# A nanobody against a DUF6933 domain-containing protein

The starting design is a nanobody that rests its CDR2 on helices of a DUF6933 domain-containing protein from Gammaproteobacteria. CDR3 meets a neighboring patch, while CDR1 and the framework add contacts.

Target: MTGPQKGHSRKPMIRLHCTKKLLAKLPLHASGSLKPKRPLPHAANDESESPLSGWHANLLTIQRRNCVLFVHDRTRFPLLATCLTKPDFAELDWWFQDALMNTLLKSGANEAQMGAAESALAELVCDSECDRSVQATMNRMGQDLEHLIWYDRLSISDLAPYRTGAWLADRPCTVKGVKGAIWPKREMLALLDTVKR

Starting design: QVQLVESGGGSVQAGGSLRLSCAASGYTFLSYNFAWFRQAPGKGDERVAVIYTAFGPTNYADSVKGRFTISQDNAKNTVYLQMNSLKPEDTALYYCASGDIDADSPRYDNWGQGTQVTVSS

Here is the predicted structure of the unmutated complex.
């Protein structure tokens, strides 16, 4: 008789709530994990969530190029990945982490905050659930991005995604049901101060 | 100008270890991200590992997580890739690359010539 098997420790995950357009681009297992990089044969319901878990993401088509806008549920911190190809969608978790780390750097994250973010990273698990408040913020940020591109005559292929994400993060957001504005950059950096290992 | 020179490649049996080095001349490490890529015969480039500046946050391809470790030594201007529990599918030409943080792009502007790693069964 054996006790709990080694390697059955809880594995944290990051829940990504995708719009239907984005979900259609993603090669997913039934669990919501990405193929082919993460063959997860068992049900996803046993996973614990990372302190950074809870994001919404939308597919934006800008100048005929596919982009993804991510927005963190609690802090509304945005990430932008531009000009993704079909292979890039299969590697969305890489682009998520890359955008997070570089957008935090552009937002002035210090060494402890960067280490906290790294320690809280986990496998993305995607679904189609929707929080209307976060989706409203995500839609507004997408419109702000498209307006910036049009007014400044920018090419999406030359857009600086990390600096642009940091710019979106450094703007006040009005959240339904919350008095006053929140500042996604300040909220995310404050959250990371609580996550330090 | 900036230069990246890889070394430490070679042949090893499955289960073995190798440590790759990337000598980075002309760099201020706080201004750059460094990455290792690999290209197996007949395949495109695969992102293997990245280290984000001197702070040391890292990202790894799923195929190497837990086996490979990227690190840096700022005093020696060198980036390392420690490869443990090597498998035949790790056989590839390994490249070191750097991306300027101020260029604000997911592209890597500077590439080494590569060092061959061959893992036999």
């Amino acid at each position: 008789m054996t006790g709990p098997q080694k390697g059955h420790s809880r594995k944290p995950m990051i829940r990504l709530h995708c719009t239907k357009k984005l979900l259609a681009k993603l090669p997913l297992h039934a669990s919501g994990s990405l193929k082919p990089k993460r063959p997860l044969p068992h049900a996803a319901n046993d996973e614990s969530e990372s302190p950074l878990s809870g994001w919404h993401a939308n597919l934006l088509t800008i100048q005929r190029r596919n982009c993804v806008l991510f927005v963190h549920d609690r802090t509304r911190f945005p990430l932008l990945a531009t000009c993704l190809t079909k292979p890039d969608f299969a590697e969305l978790d890489w682009w998520f982490q890359d955008a997070l780390m570089n957008t935090l750097l552009k937002s002035g994250a210090n060494e402890a905050q960067m280490g906290a973010a790294e320690s809280a990273l986990a496998e993305l698990v995607c679904d189609s659930e929707c929080d209307r408040s976060v989706q409203a913020t995500m839609n507004r940020m997408g419109q702000d991005l498209e307006h910036l591109i049009w007014y400044d005559r920018l090419s999406i292929s030359d857009l600086a995604p990390y600096r642009t994400g940091a710019w979106l993060a450094d703007r006040p957001c009005t959240v339904k049901g919350v008095k006053g504005a929140i500042w996604p950059k300040r909220e995310m950096l404050a959250l990371l101060d609580t996550v330090k290992r | 100008q900036v230069q990246l020179v890889e070394s430490g490649g070679g042949s090893v049996q499955a289960g073995g270890s190798l440590r790759l080095s990337c000598a980075a001349s002309g760099y201020t490490f706080l201004s750059y991200n460094f990455a290792w890529f690999r290209q197996a015969p007949g395949k495109g480039d695969e992102r293997v590992a990245v280290i984000y500046t001197a702070f040391g946050p890292t990202n790894y391809a799923d195929s190497v997580k837990g086996r490979f470790t990227i690190s840096q030594d700022n005093a020696k201007n060198t980036v390392y890739l420690q490869m443990n529990s090597l498998k035949p599918e790790d056989t590839a030409l390994y490249y070191c690359a750097s991306g300027d943080i101020d260029a604000d792009s997911p592209r890597y502007d500077n590439w080494g010539q590569g060092t061959q790693v061959t893992v036999s069964s």

Every structure and effect on binding here comes from computation, not experiment. Numbering is sequential along each chain, without an antibody scheme, and residues are the nanobody's unless assigned to the target. Each mutant is compared with the working design, the best so far.

## CDR2 and CDR1 along the helices

Q: With aspartate in place of Asn59, does predicted binding go down?

A: Yes, sharply. Asn59 rests against target Gln97, and the mutant has no reliable placement. A negative charge may be unwelcome near target Asp93 and Asp98.

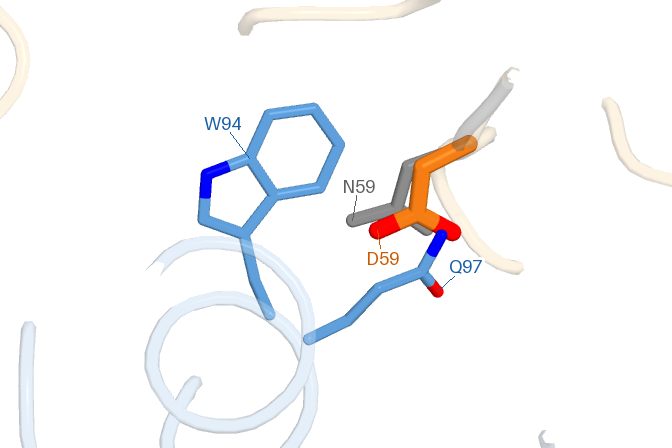
Aspartate (orange) in place of Asn59 (gray), overlaid on the earlier pose, with target Trp94 and Gln97 (blue). Dashes in these pictures mark polar contacts in a single prediction; some don't hold up in repeat predictions, and the text doesn't count them.

Q: Is threonine in place of Phe55 enhancing, neutral or detrimental for predicted affinity?

A: Strongly detrimental. Phe55 lies against target Leu105, Glu111 and Met114. Small, polar threonine probably cannot cover this largely hydrophobic patch, and no convincing complex emerges.

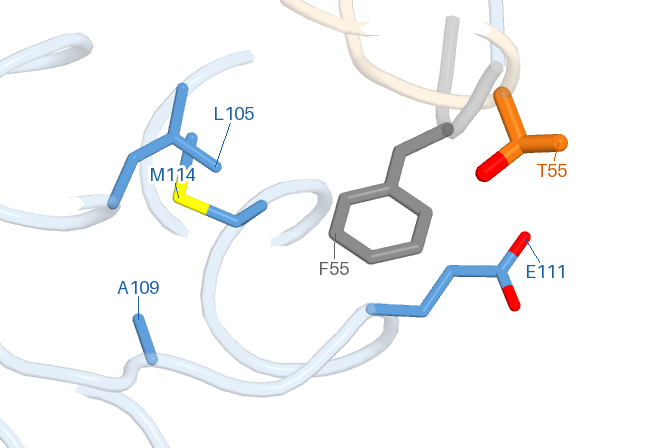
Threonine in place of Phe55, with target Leu105, Glu111 and Met114.

Q: Is valine in place of Asn33 neutral for modelled binding?

A: No, it is very detrimental. Asn33, in CDR1, hydrogen-bonds to target Asn102. Valine's side chain cannot, which may be why the placement becomes uncertain.

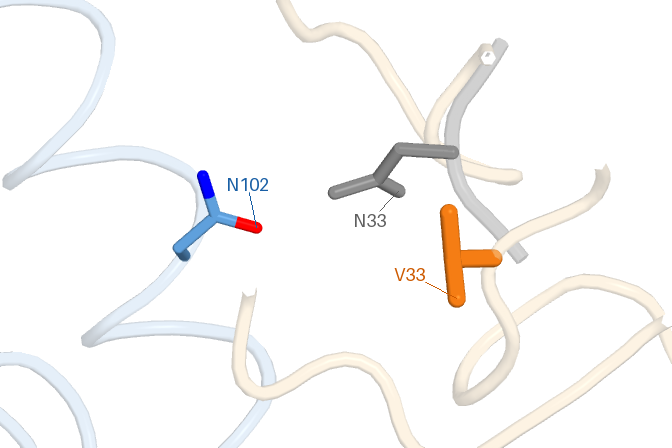
Valine in place of Asn33, with target Asn102.

Q: Is the mutant with isoleucine in place of Phe55 predicted to bind more strongly?

A: No, far more weakly, without a dependable pose. Isoleucine is hydrophobic too, so the patch around target Leu105 and Met114 seems to need the ring's reach or flat face.

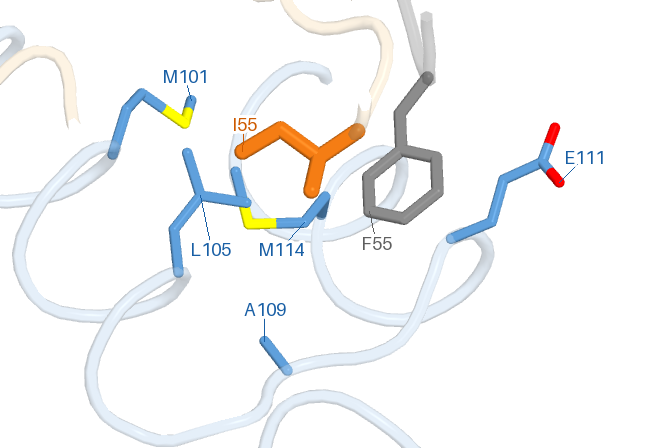
Isoleucine in place of Phe55, overlaid on the earlier pose, with target Met101, Leu105 and Met114.

Q: Does lysine in place of Tyr52 make a stronger or weaker predicted binder?

A: Much weaker. Tyr52 hydrogen-bonds to target Asp98 and presses against target Met101 and Asn102. Lysine could pair with the acid but presumably loses the ring's packing, and no clear pose results.

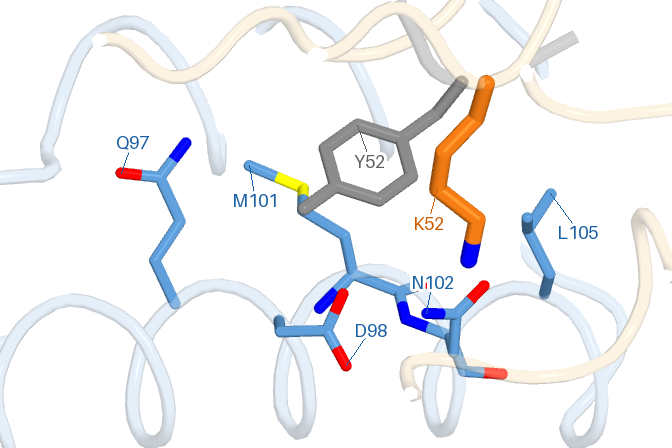
Lysine in place of Tyr52, overlaid on the earlier pose, with target Asp98, Met101 and Asn102.

Q: Does computed binding fall with glutamine in place of Thr58?

A: Yes, it falls. Thr58 hydrogen-bonds to target Glu118 through both backbone and side chain. Glutamine may be too long for that arrangement, and the mutant's placement is doubtful.

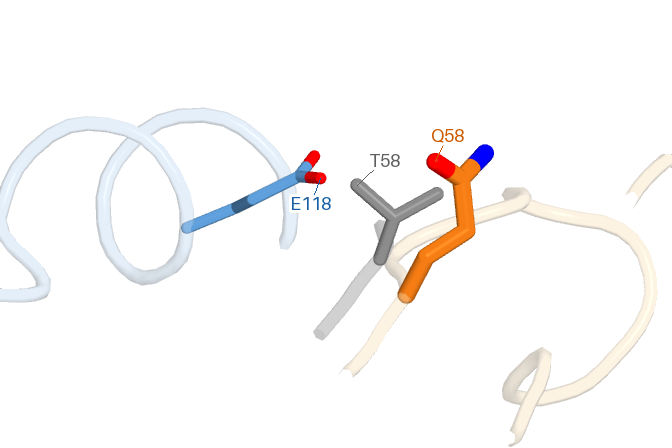
Glutamine in place of Thr58, with target Glu118.

Q: Is phenylalanine in place of Pro57 enhancing, neutral or detrimental for modelled affinity?

A: Strongly enhancing, and this mutant becomes the working design. Proline contacts target Met101, Met114 and Glu118; phenylalanine exchanges target Met114 for Leu121, plausibly filling the space between helices better. The pose shifts, bringing Ser105 against target Pro161. The gain comes despite losing Asn33's hydrogen bond and Arg47's salt bridge to target Glu91.

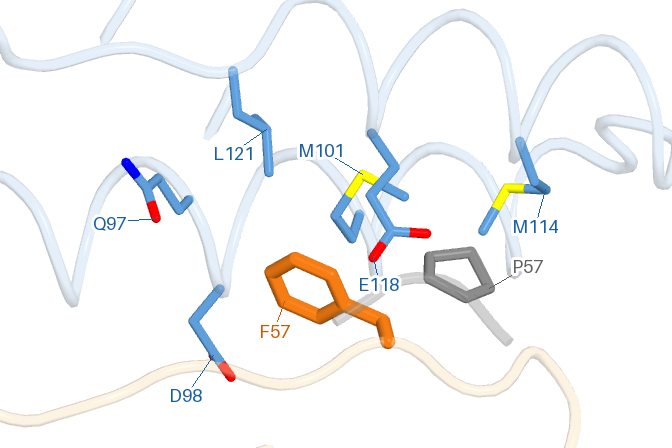
Phenylalanine in place of Pro57, with target Met101, Met114, Glu118 and Leu121.

Q: Is glycine in place of Tyr52 neutral for predicted binding?

A: No, it is severely detrimental. Tyr52 now hydrogen-bonds to target Asp98, Asn102 and Tyr162. Removing its side chain probably leaves a gap and loosens the loop, and no trustworthy pose remains.

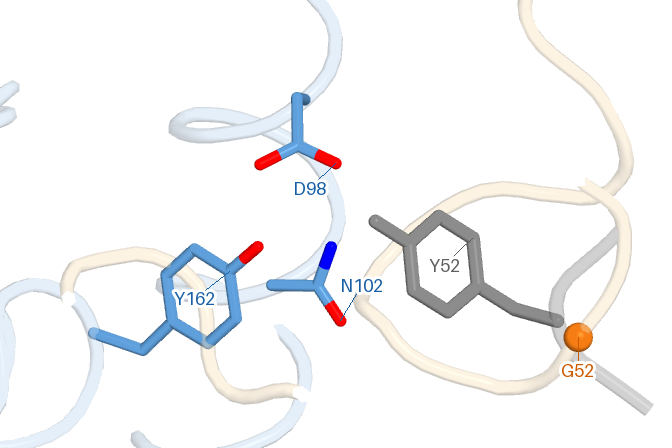
Glycine in place of Tyr52, overlaid on the earlier pose, with target Asp98, Asn102 and Tyr162.

## CDR3 alongside CDR2

Q: Is the mutant with serine in place of Asp102 predicted to bind more strongly?

A: Yes, and it becomes the working design, retaining Phe57. Asp102 only grazes target Lys106, whereas Ser102's backbone hydrogen-bonds to target Arg163. Arg107 also gains hydrogen bonds to the backbone of target Asp158 and Leu159, although Asp104 leaves target Ala160. A small, uncharged residue may let CDR3 settle better.

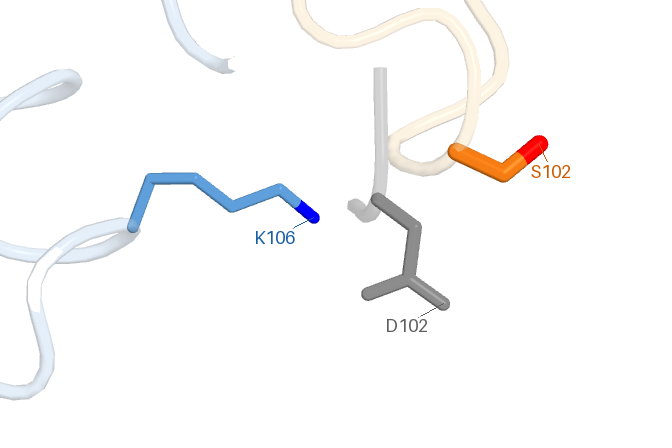
Serine in place of Asp102, with target Lys106.

Q: With tyrosine in place of Asp104, is expected binding stronger or weaker than the working design's?

A: Weaker. Asp104 forms salt bridges with target Lys106 and Arg163, plus a backbone hydrogen bond with target Tyr162. Tyrosine instead lies along target Asp158, Leu159 and Ala160 in a shifted pose, apparently a poor exchange for charge pairing.

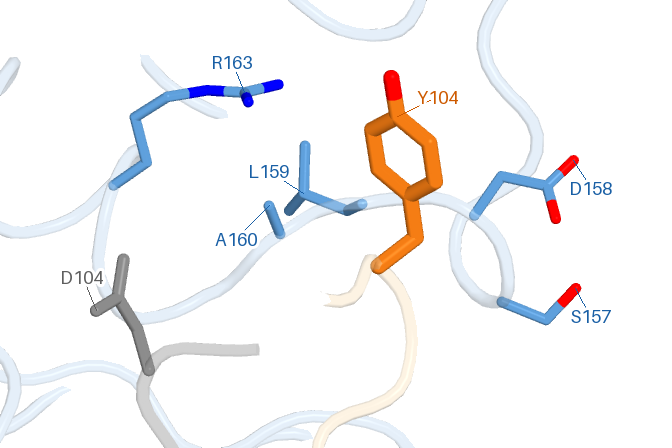
Tyrosine in place of Asp104, the earlier binder overlaid on the new pose, with target Asp158, Leu159 and Ala160.

Q: With phenylalanine in place of Tyr52, does modelled binding go down?

A: Yes, steeply, and the pose becomes unreliable. Only the hydroxyl is removed, which suggests that its hydrogen bond to target Asp98 matters beyond the ring's contact with target Asn102.

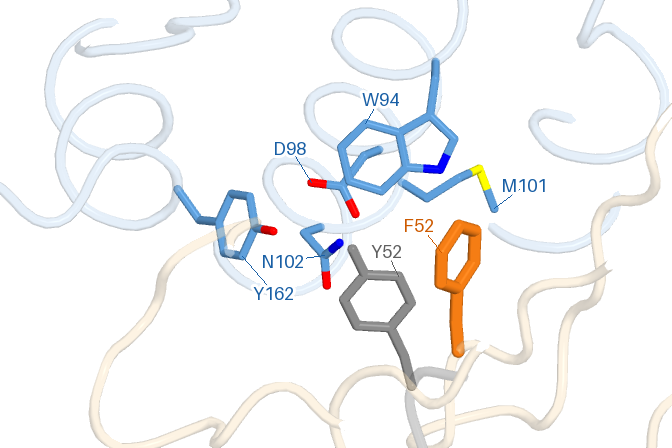
Phenylalanine in place of Tyr52, with target Asp98, Asn102 and Tyr162.

Q: Is proline in place of Phe57 enhancing, neutral or detrimental for computed affinity?

A: Strongly detrimental. This reversion regains target Met114 but gives up target Gln97 and Leu121. The pose shifts, and Asn59 loses its packing against target Trp94. The ring appears to help seat the whole nanobody.

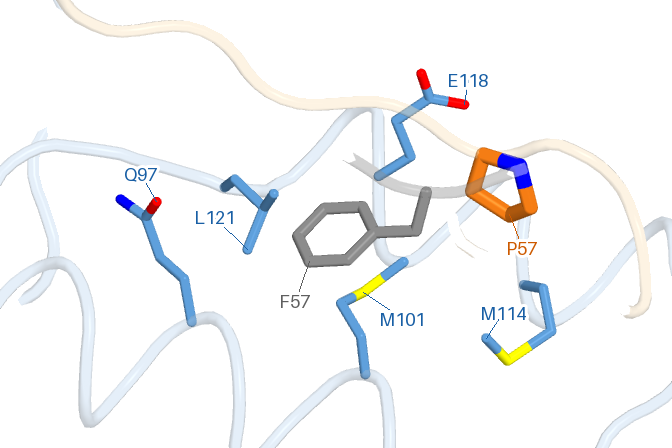
Proline in place of Phe57, with target Gln97, Met114 and Leu121.

Q: Is isoleucine in place of Ala54 neutral as far as predicted binding goes?

A: No, it is very detrimental. Neither residue touches the target consistently, so local contacts offer no explanation. The effect may be indirect: over in CDR3, Arg107 loses its hold on target Asp158.

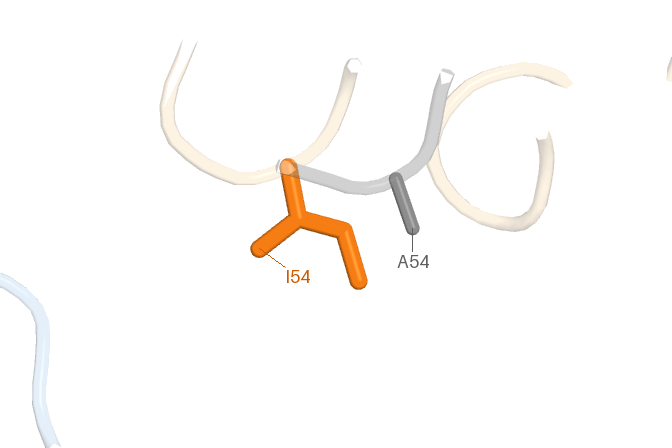
Isoleucine in place of Ala54, with no target residue close enough to draw.

Q: Is the mutant with threonine in place of Ser105 expected to bind more strongly?

A: No, much more weakly. Serine sits against target Pro161, while threonine merely brushes it and target Tyr162. Asp104 and Arg107 lose hydrogen bonds to the target's backbone, suggesting that the added methyl group disturbs a close fit.

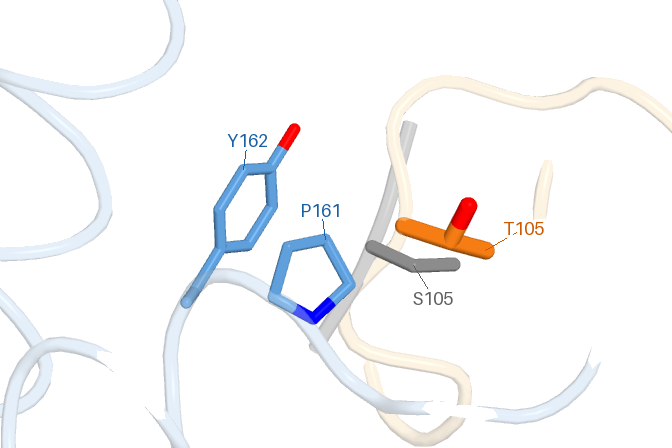
Threonine in place of Ser105, with target Pro161 and Tyr162.

Q: Does lysine in place of Asp104 give a stronger or weaker predicted binder?

A: Weaker. The salt bridges disappear, and lysine meets target Asp158 instead, perhaps repelled by target Lys106 and Arg163. As the pose moves, Phe55 loses target Leu105 and Phe57 loses target Leu121.

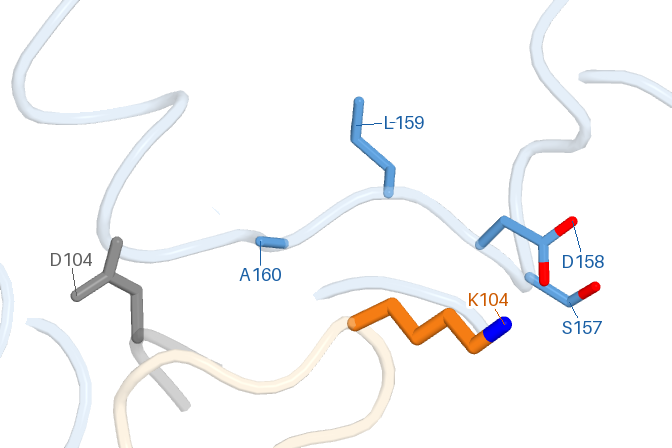
Lysine in place of Asp104, the earlier binder overlaid on the new pose, with target Asp158 and Ala160.

Q: Does computed binding drop with arginine in place of Tyr52?

A: Yes, greatly, leaving no credible placement. As with lysine here, a positive charge seems unable to replace tyrosine's fit against target Asp98 and Asn102.

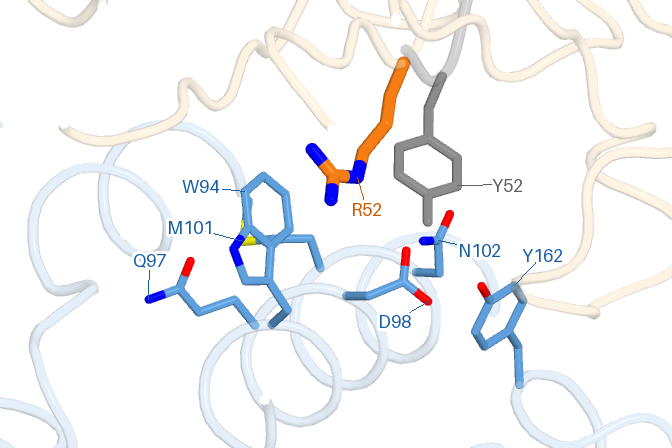
Arginine in place of Tyr52, with target Asp98 and Asn102.

Q: Is asparagine in place of Asp104 enhancing, neutral or detrimental for predicted affinity?

A: Detrimental. The pose shifts, and asparagine only skims target Ala160. Since it resembles aspartate without the charge, the lost salt bridges are the likely cause.

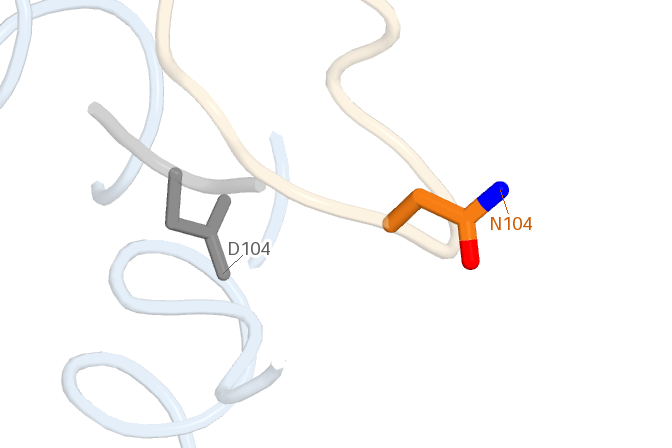
Asparagine in place of Asp104, the earlier binder overlaid on the new pose, with no target residue close enough to draw.

Q: Is glutamate in place of Ser105 neutral for modelled binding?

A: No, it is detrimental. Both residues contact target Pro161. Tyr52 gains a hydrogen bond to target Tyr162, but Asp104 stops packing there and Arg107 loses its bond to target Ser157. These mixed changes give no clear explanation.

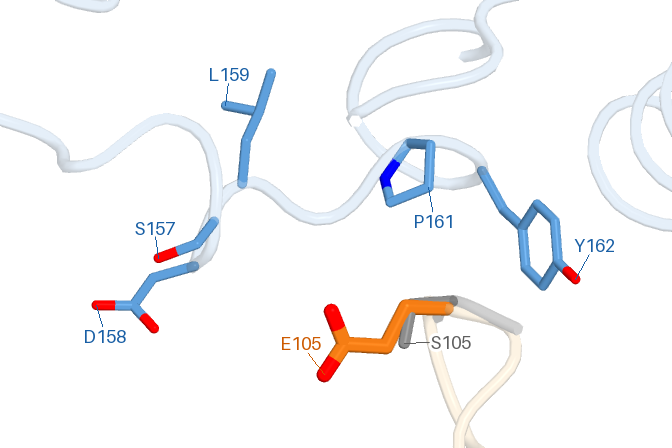
Glutamate in place of Ser105, with target Ser157, Pro161 and Tyr162.

## The whole interface

The best design carries two substitutions, phenylalanine in place of Pro57 and serine in place of Asp102. Its interface is modelled with confidence, and it is predicted to bind far better than the start.

Final design: QVQLVESGGGSVQAGGSLRLSCAASGYTFLSYNFAWFRQAPGKGDERVAVIYTAFGFTNYADSVKGRFTISQDNAKNTVYLQMNSLKPEDTALYYCASGDISADSPRYDNWGQGTQVTVSS

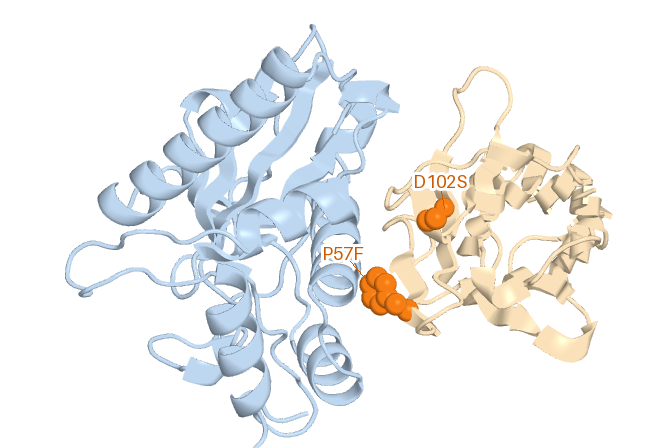
The final complex, with the target pale blue, the binder pale orange, and the Phe57 and Ser102 side chains as orange spheres.

The predictions favor an aromatic CDR2: Phe55 over target Leu105 and Met114, Phe57 against target Met101 and Leu121, and Tyr52 offering its hydroxyl to target Asp98. In CDR3 they favor a negative Asp104 beside target Lys106 and Arg163, with small serines at 102 and 105 and Arg107 reaching the target's backbone.

They also favor keeping Asn33, Thr58 and Asn59, though each faces only one alternative. They disfavor replacing the CDR2 rings with nonaromatic side chains, removing Tyr52's hydroxyl, neutralizing or reversing the charge at 104, and adding bulk at 54 or 105.